Interviewer: The target is a PqqD family protein from Nitrospiraceae: MADCVSTMTVPGTTGTSIDRRELDRIGLRSSPDVQGTTMDGETVLLNLSSGRYYTLNRLGSVIWEHCTGQNTIADIHAAICDRFDVVPSRALDDLIDLINELIQEGLLQQERR

The starting minibinder is: SELEELKREFEEIAREAEELLREVRRRRARGRGLSEELEEAIDRLLRRFAALMRRLVAMPDITEAEARRLLADLGIEPEVMALARSGSVYYHL

The two are predicted to dock like this:
């Protein structure tokens, strides 16, 4: 069993560092410490520094695909809502939860725009 | 059995991952990034890992707790907390 980021309730251990008023100014880029591969729309990641494995479900894989340094959180949220039949406010909550988890695990980095 | 085969294959992946990550550390100590060959070896390892996880999850009568314990018994230290919970997110996949 290896899926710590596919769906989550946000733990309170680090809190949220993302200001929802600035979603159009926060970009996301994968860490140089991660390598991943996608099979059948699901992704496996390996943190090359810690040796930890992670899996992402289909939505998480789409989010990860957009974390290229070219998209803001607002861009990613819009893409999710365009591709999936979701309630936008709940999709945003889940997106931020995933982003926080990926940052905490050293897989993702914020870039201010 | 399929279970014993999976155990052996996960053990092989764990040994290879340890060797590959050791090489990553050596290259970084010399200020170098991944070679194309090392990157490709890691990619093949990840694809094998993904395939084995799918076989494990597809086994009849295995629970999440049993799968987690099996991976721990195999000494696979990289932890992934798999708490796939339905309820709050609606997706077309």
């Amino acid at each position: 069993m290896a899926d710590c980021v596919s769906t989550m309730t946000v733990p309170g251990t680090t809190g949220t560092s993302i200001d929802r008023r600035e979603l159009d100014r926060i970009g996301l880029r994968s860490s140089p410490d991660v390598q991943g591969t996608t099979m059948d729309g699901e992704t496996v990641l390996l943190n090359l520094s810690s040796g930890r494995y992670y899996t992402l479900n289909r939505l998480g894989s789409v989010i990860w695909e957009h974390c290229t340094g070219q998209n803001t959180i607002a861009d990613i949220h819009a893409a999710i809502c365009d591709r999936f039949d979701v309630v936008p406010s709940r999709a945003l909550d889940d997106l931020i939860d995933l982003i926080n988890e990926l940052i905490q695990e050293g897989l993702l980095q914020q870039e201010r725009r | 059995s399929e279970l014993e085969e999976l155990k052996r294959e996960f053990e092989e992946i764990a040994r290879e991952a340890e060797e590959l990550l050791r090489e990553v550390r050596r290259r970084r100590a010399r200020g170098r990034g991944l070679s194309e060959e090392l990157e490709e070896a890691i990619d093949r390892l990840l694809r094998r890992f993904a395939a084995l996880m799918r076989r494990l999850v597809a086994m009849p009568d295995i629970t999440e707790a049993e799968a987690r314990r099996l991976l721990a018994d195999l000494g696979i230290e990289p932890e992934v907390m798999a708490l796939a919970r339905s309820g709050s997110v609606y997706y077309h996949l």

Designer: Every structure and binding outcome here is a computed prediction, not a measurement.

Interviewer: The first trial is F49->Y + E79->Y + V89->Y. What happens?

Designer: Binder F49, in helix 2, rests against target V44 and Y53, while loop residues E79 and V89 only graze the target. Computed binding goes down sharply. The binder docks differently, with Y49 hydrogen-bonding to target Q35. The added hydroxyl may favor a polar partner over the original hydrophobic patch, though the substitutions are not separated.

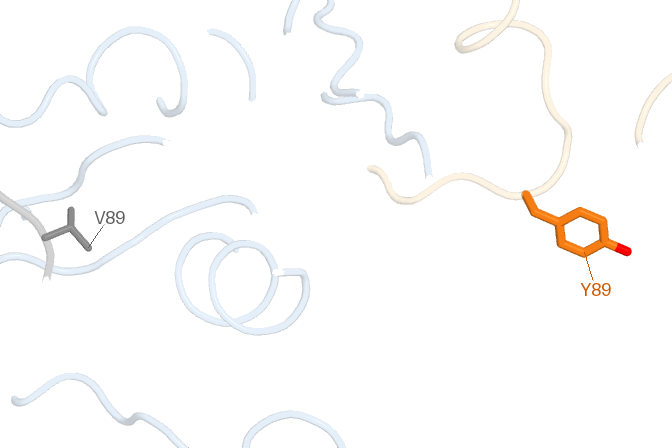
V89->Y, with the old side chain gray and the new one orange; target residues, blue in other close-ups, are too distant to draw. In every panel, a dashed line is a polar contact in that particular model; the text goes by what most predictions agree on, which may be fewer bonds.

Interviewer: What about R28->M + E64->N + H92->Q?

Designer: R28, in binder helix 1, forms a salt bridge with target D33 and hydrogen bonds to S49 and the P32 backbone. Binder E64 and H92 touch target M1 and D85, respectively. The trial is expected to hurt. Only a glancing contact with D33 survives at these positions, so the lost polar links are a plausible cause.

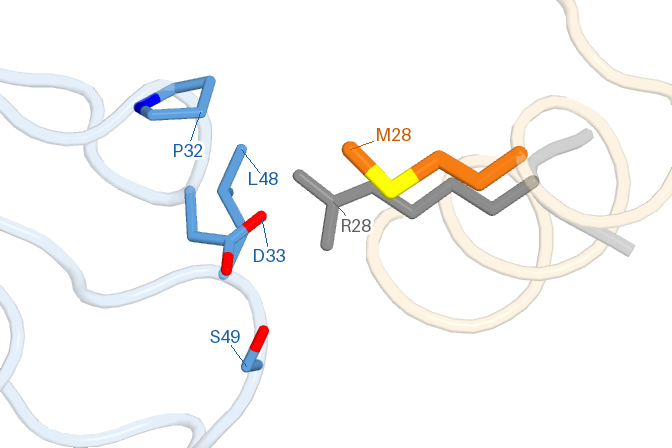
R28->M beside target P32, D33, L48 and S49.

Interviewer: And L83->M + Y90->P + L93->Q?

Designer: All sit in the binder's tail loop, and their only contact is L93 brushing target F84. Computed binding goes up, making this the incumbent, the design that further trials build on. The binder shifts, and M83 settles among target L59, I63, D94, L95 and L98. P90 skims target R58, and Q93 has no lasting partner. Flexible methionine filling a largely hydrophobic pocket between helices is an attractive explanation, but the gain belongs to the three together.

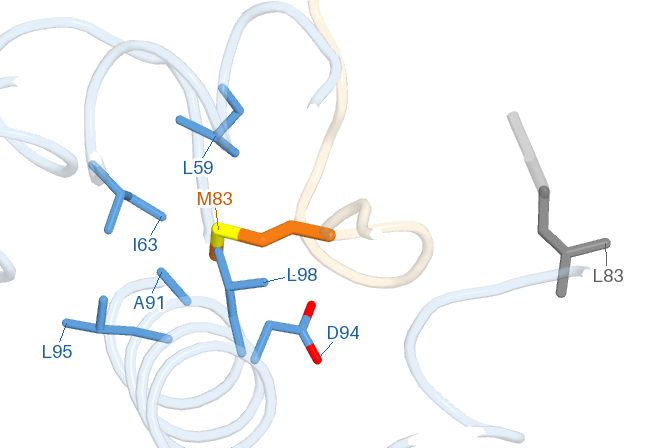
L83->M with target L59, I63, A91, D94, L95 and L98.

Interviewer: How does P78->W + E79->M + M81->L compare?

Designer: In the incumbent, this stretch of loop runs along a target strand. Binder P78 touches target Y53. E79 makes backbone hydrogen bonds with target Y53 and T55 and a salt bridge with R52. M81 also pairs with the T55 backbone and contacts target Y54, E101, L102, E105 and L107. The combination is expected to hurt badly. The backbone pairing and salt bridge vanish as the binder shifts, suggesting that this stretch anchors the tail.

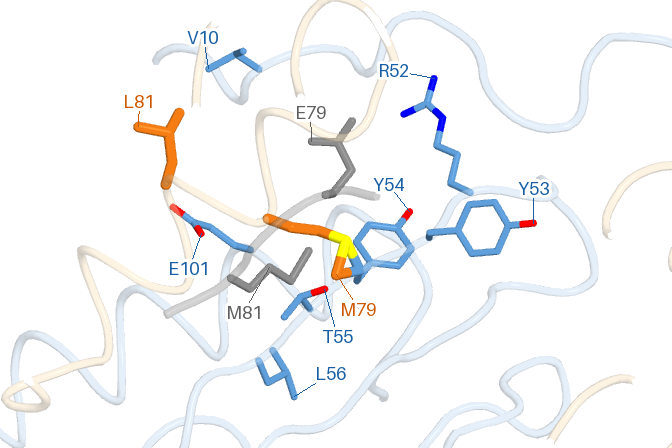
E79->M + M81->L with target R52, Y53, Y54, T55 and E101.

Interviewer: What does M81->L do alone?

Designer: It replaces that same methionine, lying between the target's strand and a helix. Computed binding is about level, so the incumbent stays. L81 keeps the backbone bond to target T55 and still touches Y54 and E101. The previous loss therefore probably involves binder position 78 or 79, alone or in combination.

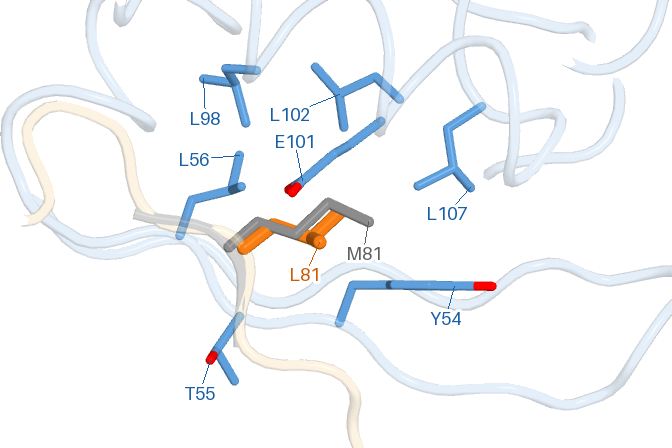
M81->L among target Y54, T55, E101, L102 and L107.

Interviewer: What comes of I13->A?

Designer: I13, in binder helix 1, only grazes target Y53. Computed binding goes down. Alanine makes no lasting contact, the binder shifts, and its F49 and P78 lose their packing against target V44 and Y53. The small direct contact hardly explains this; perhaps isoleucine's bulk supports the binder's own fold.

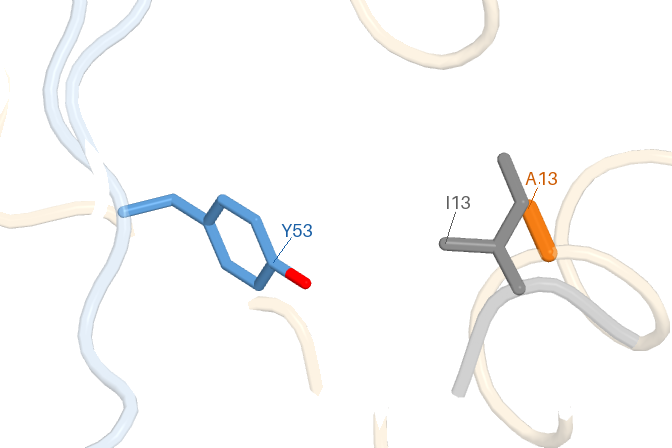
I13->A near target Y53.

Interviewer: And L21->M + I42->N + R85->E?

Designer: Binder L21 in helix 1 touches target L48, I42 in helix 2 touches target Q35, and R85 in the tail forms a salt bridge with target D94. This is expected to hurt greatly, and no reliable placement of the binder emerges. Putting an acid near D94 or making position 42 polar could each contribute.

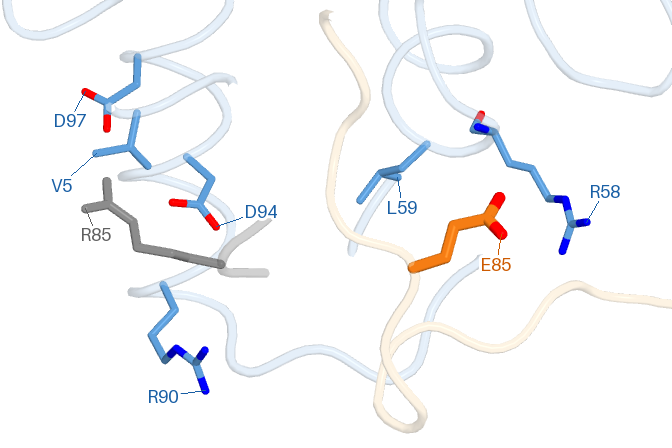
R85->E with target R58, L59, R90, D94 and D97.

Interviewer: Does R68->Y change anything?

Designer: R68, in binder helix 3, has no consistent target partner. Computed binding hardly moves, and the substitution is not kept. Tyrosine brushes target T55 while the binder shifts and loses contacts with target N57 and R83. The position seems peripheral.

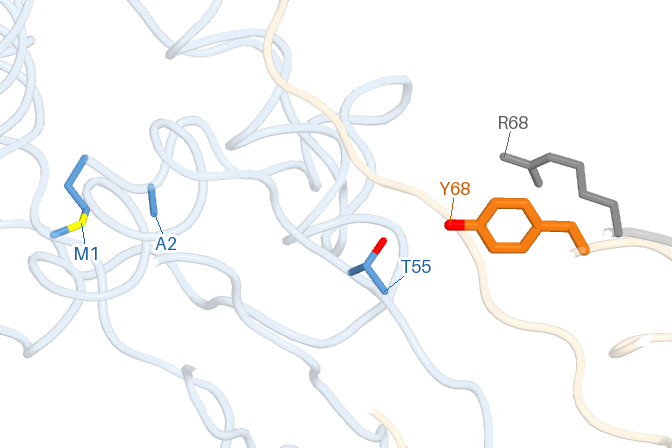
R68->Y near target M1, A2 and T55.

Interviewer: How about D43->E + F49->Y + E79->L?

Designer: D43, in binder helix 2, hydrogen-bonds to target T37. F49 covers target V44 and Y53, and E79 pairs with the target strand. Computed binding goes down steeply. The binder takes a different orientation, L79 loses its hold, and Y49 again bonds to target Q35. That repetition casts suspicion on the hydroxyl, but both trials also replace E79.

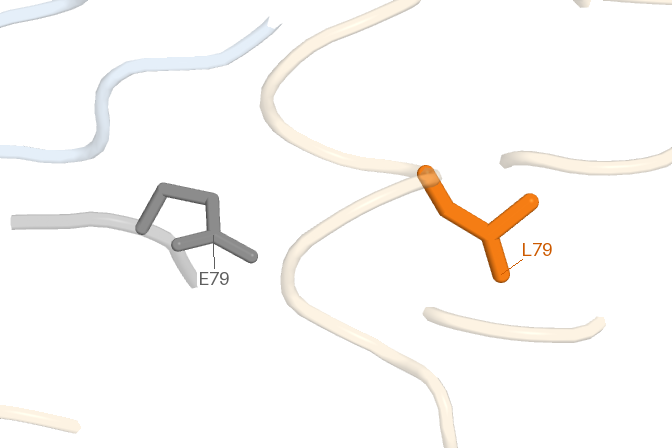
E79->L, with no target residue near enough to draw.

Interviewer: What happens with R28->Y + I42->S + M83->Y?

Designer: Binder R28 bonds to target P32, D33 and S49, I42 touches target Q35, and M83 fills the pocket between helices. The set is expected to hurt severely. Y28 trades the salt bridge for a hydrogen bond to D33, and S42 still touches Q35. Y83 occupies the pocket and hydrogen-bonds to the target A91 backbone. These reasonable contacts do not explain so large a loss, although the binder shifts and its E39 loses a backbone bond to Q35.

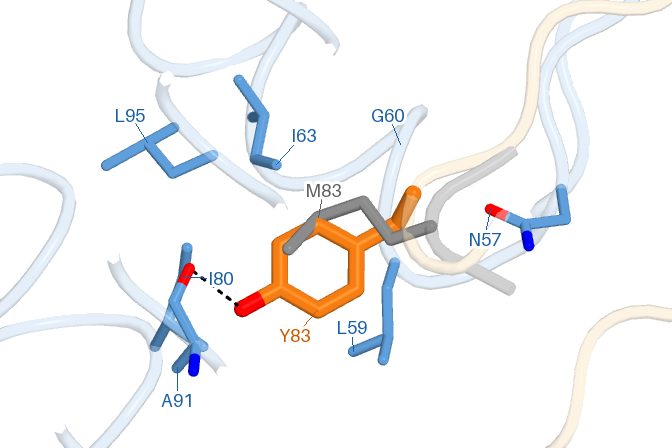
M83->Y among target N57, L59, I63, I80, A91 and L95.

Interviewer: And I13->V?

Designer: This is again the helix 1 isoleucine that skims target Y53. Computed binding is essentially unchanged, and the incumbent stands. Valine makes the same light contact. Since alanine fares worse, a branched hydrophobic side chain may be what this position needs.

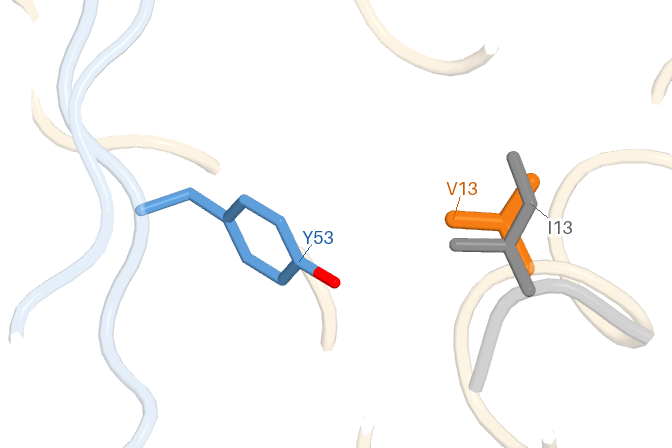
I13->V beside target Y53.

Interviewer: What does D43->P do?

Designer: It removes the helix 2 aspartate that bonds to target T37, and is expected to hurt. Proline only brushes target Q35, and the binder shifts, losing links from its E39 to Q35 and its R47 to target M39. Proline lacks a backbone amide hydrogen, so it may distort the helix as well as forfeiting the side-chain bond.

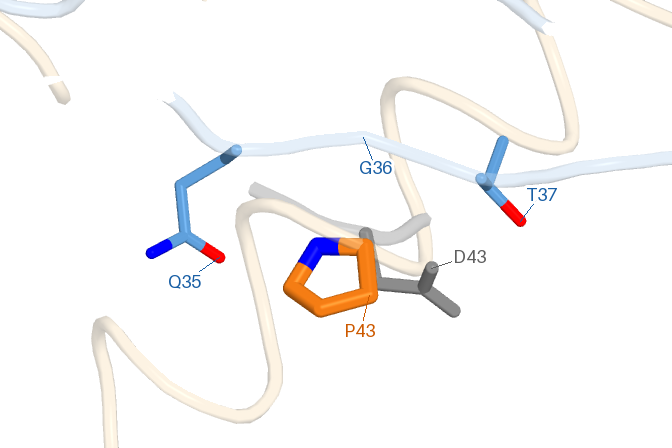
D43->P with target Q35, G36 and T37.

Interviewer: And A84->P?

Designer: A84 follows M83 in the binder's tail and has no regular target contact. Computed binding goes up, and this becomes the incumbent. P84 only grazes target D94. Binder P78 gains contact with target Y54, while M81 and Y91 lose contacts with target E105 and R83. The contacts offer no clear explanation; proline may stiffen the loop in a shape that suits the pocket.

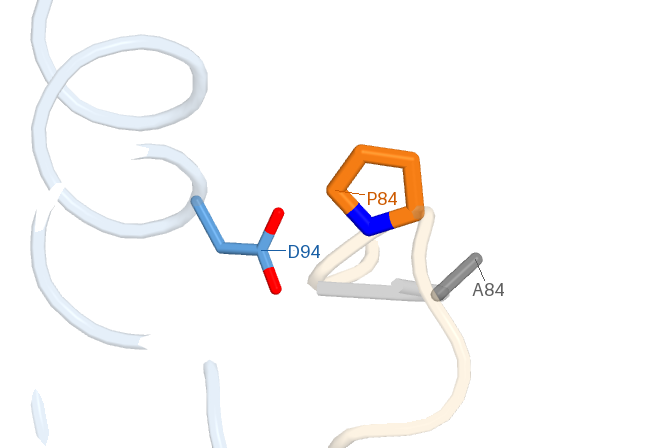
A84->P near target D94.

Interviewer: How does L21->V + E79->F + R85->K fare?

Designer: Binder L21 touches target L48. E79 holds the target strand and R52, though it also lies near the like-charged target E105. R85 now just skims target D94 and D97. Computed binding goes down a long way. V21 keeps its contact, but K85 sits near the positive target R90. F79 lies against target Y54, L56 and L102, without the R52 salt bridge or Y53 backbone bond, and binder P78 comes off the strand. Weakened pairing and charge repulsion are both possible causes.

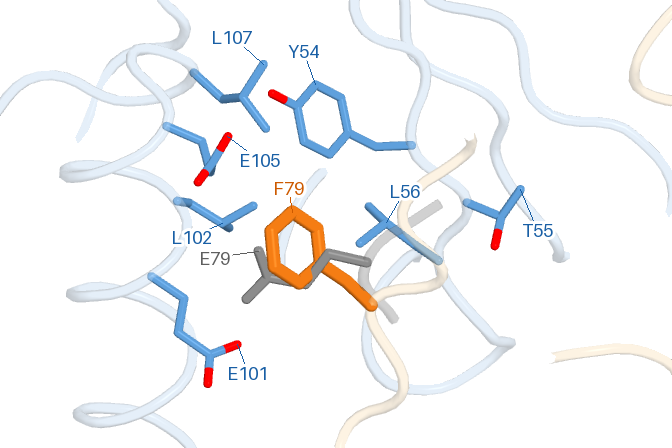
E79->F among target Y54, T55, L56, E101, L102 and E105.

Interviewer: What about A17->L + L21->S + M83->E?

Designer: In binder helix 1, A17 brushes target Y53 and L21 meets target L48, while M83 sits in the pocket. This is expected to hurt heavily, with no dependable arrangement of the complex. Burying glutamate among hydrophobic residues beside target D94 would probably be costly, but the helix substitutions may matter too.

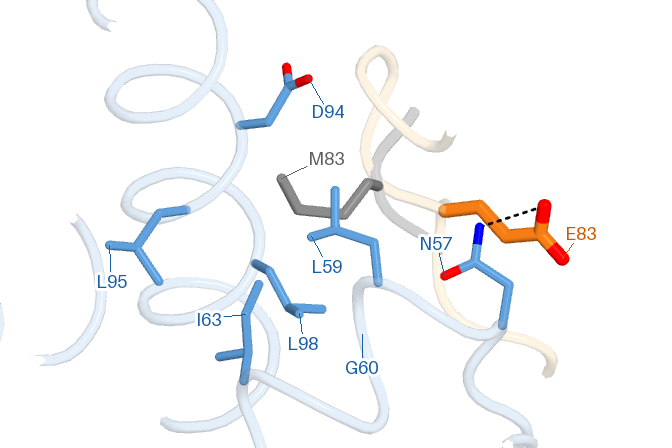
M83->E with target L59, I63, D94, L95 and L98.

Interviewer: And R28->A + P78->F + E79->R?

Designer: Binder R28 bonds to target D33 and S49, P78 lies along target Y53 to T55, and E79 pairs with that strand and R52. Computed binding holds roughly steady, so the incumbent remains. A28 loses its partners, and F78 touches Y53. R79 preserves both backbone pairings and forms salt bridges with target E101 and E105. Those may offset the loss at position 28, or R28 may simply be dispensable.

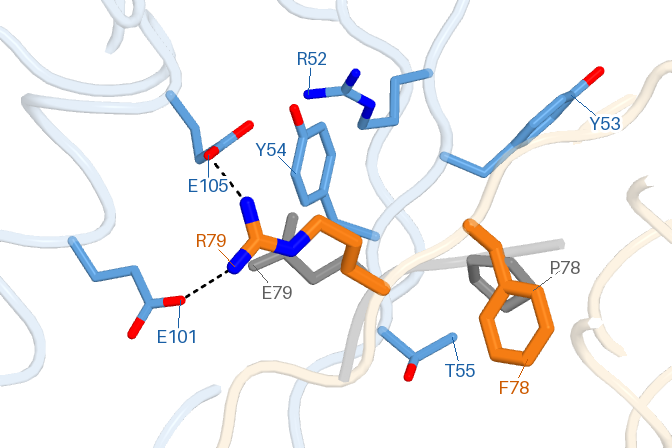
P78->F + E79->R with target R52, Y53, Y54, T55, E101 and E105.

Interviewer: What follows from L45->M + L46->F + A50->V?

Designer: All are in binder helix 2. L45 grazes target Y53, L46 lies against target G36, T37, L46 and Y53, and A50 touches target M39. Computed binding goes down sharply. F46 and V50 reach more target residues, including V44, yet binder E39 and I42 lose target Q35, and binder L34 loses target L48. The extra bulk may pry that end of the helix away.

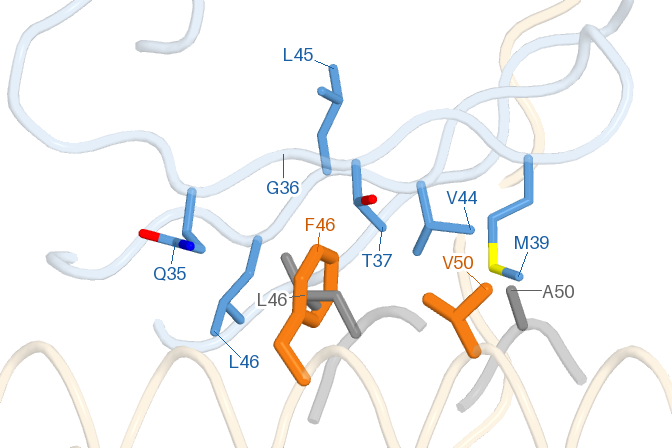
L46->F + A50->V against target Q35, G36, T37, M39, V44 and L46.

Interviewer: Which design is best overall?

Designer: The one carrying L83->M + A84->P + Y90->P + L93->Q. Its computed binding is better than the starting design's, and its interface is confidently predicted: SELEELKREFEEIAREAEELLREVRRRRARGRGLSEELEEAIDRLLRRFAALMRRLVAMPDITEAEARRLLADLGIEPEVMAMPRSGSVPYHQ

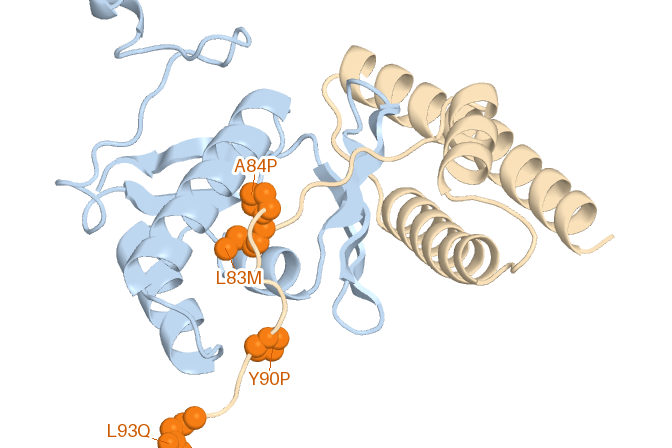
The whole final complex, with the target pale blue, the binder pale orange and side chains that differ from the start as orange spheres.

Interviewer: So what does this target want from a binder?

Designer: The predictions favor a grip on three areas. First, binder helix 2 covers the target's strands with hydrophobic I42, L46 and F49 and small A50, while its R54 pairs with target D40. Nearby, binder L21 meets target L48, and position 13 suits isoleucine or valine.

Second, binder positions 79 and 81 pair through their backbones with target Y53 and T55. Glutamate or arginine at 79 preserves that pairing and finds an opposite charge, while methionine or leucine serves at 81.

Third, binder M83 fills the pocket lined by target L59, I63, L95 and L98, with proline favored just after it.

The predictions disfavor alanine at binder position 13 and proline at 43. On evidence from combined substitutions only, they also argue against hydrophobic or aromatic residues at 79, tyrosine at 49, glutamate or tyrosine at 83, polar residues at 21 and 42, and extra bulk at 46 and 50.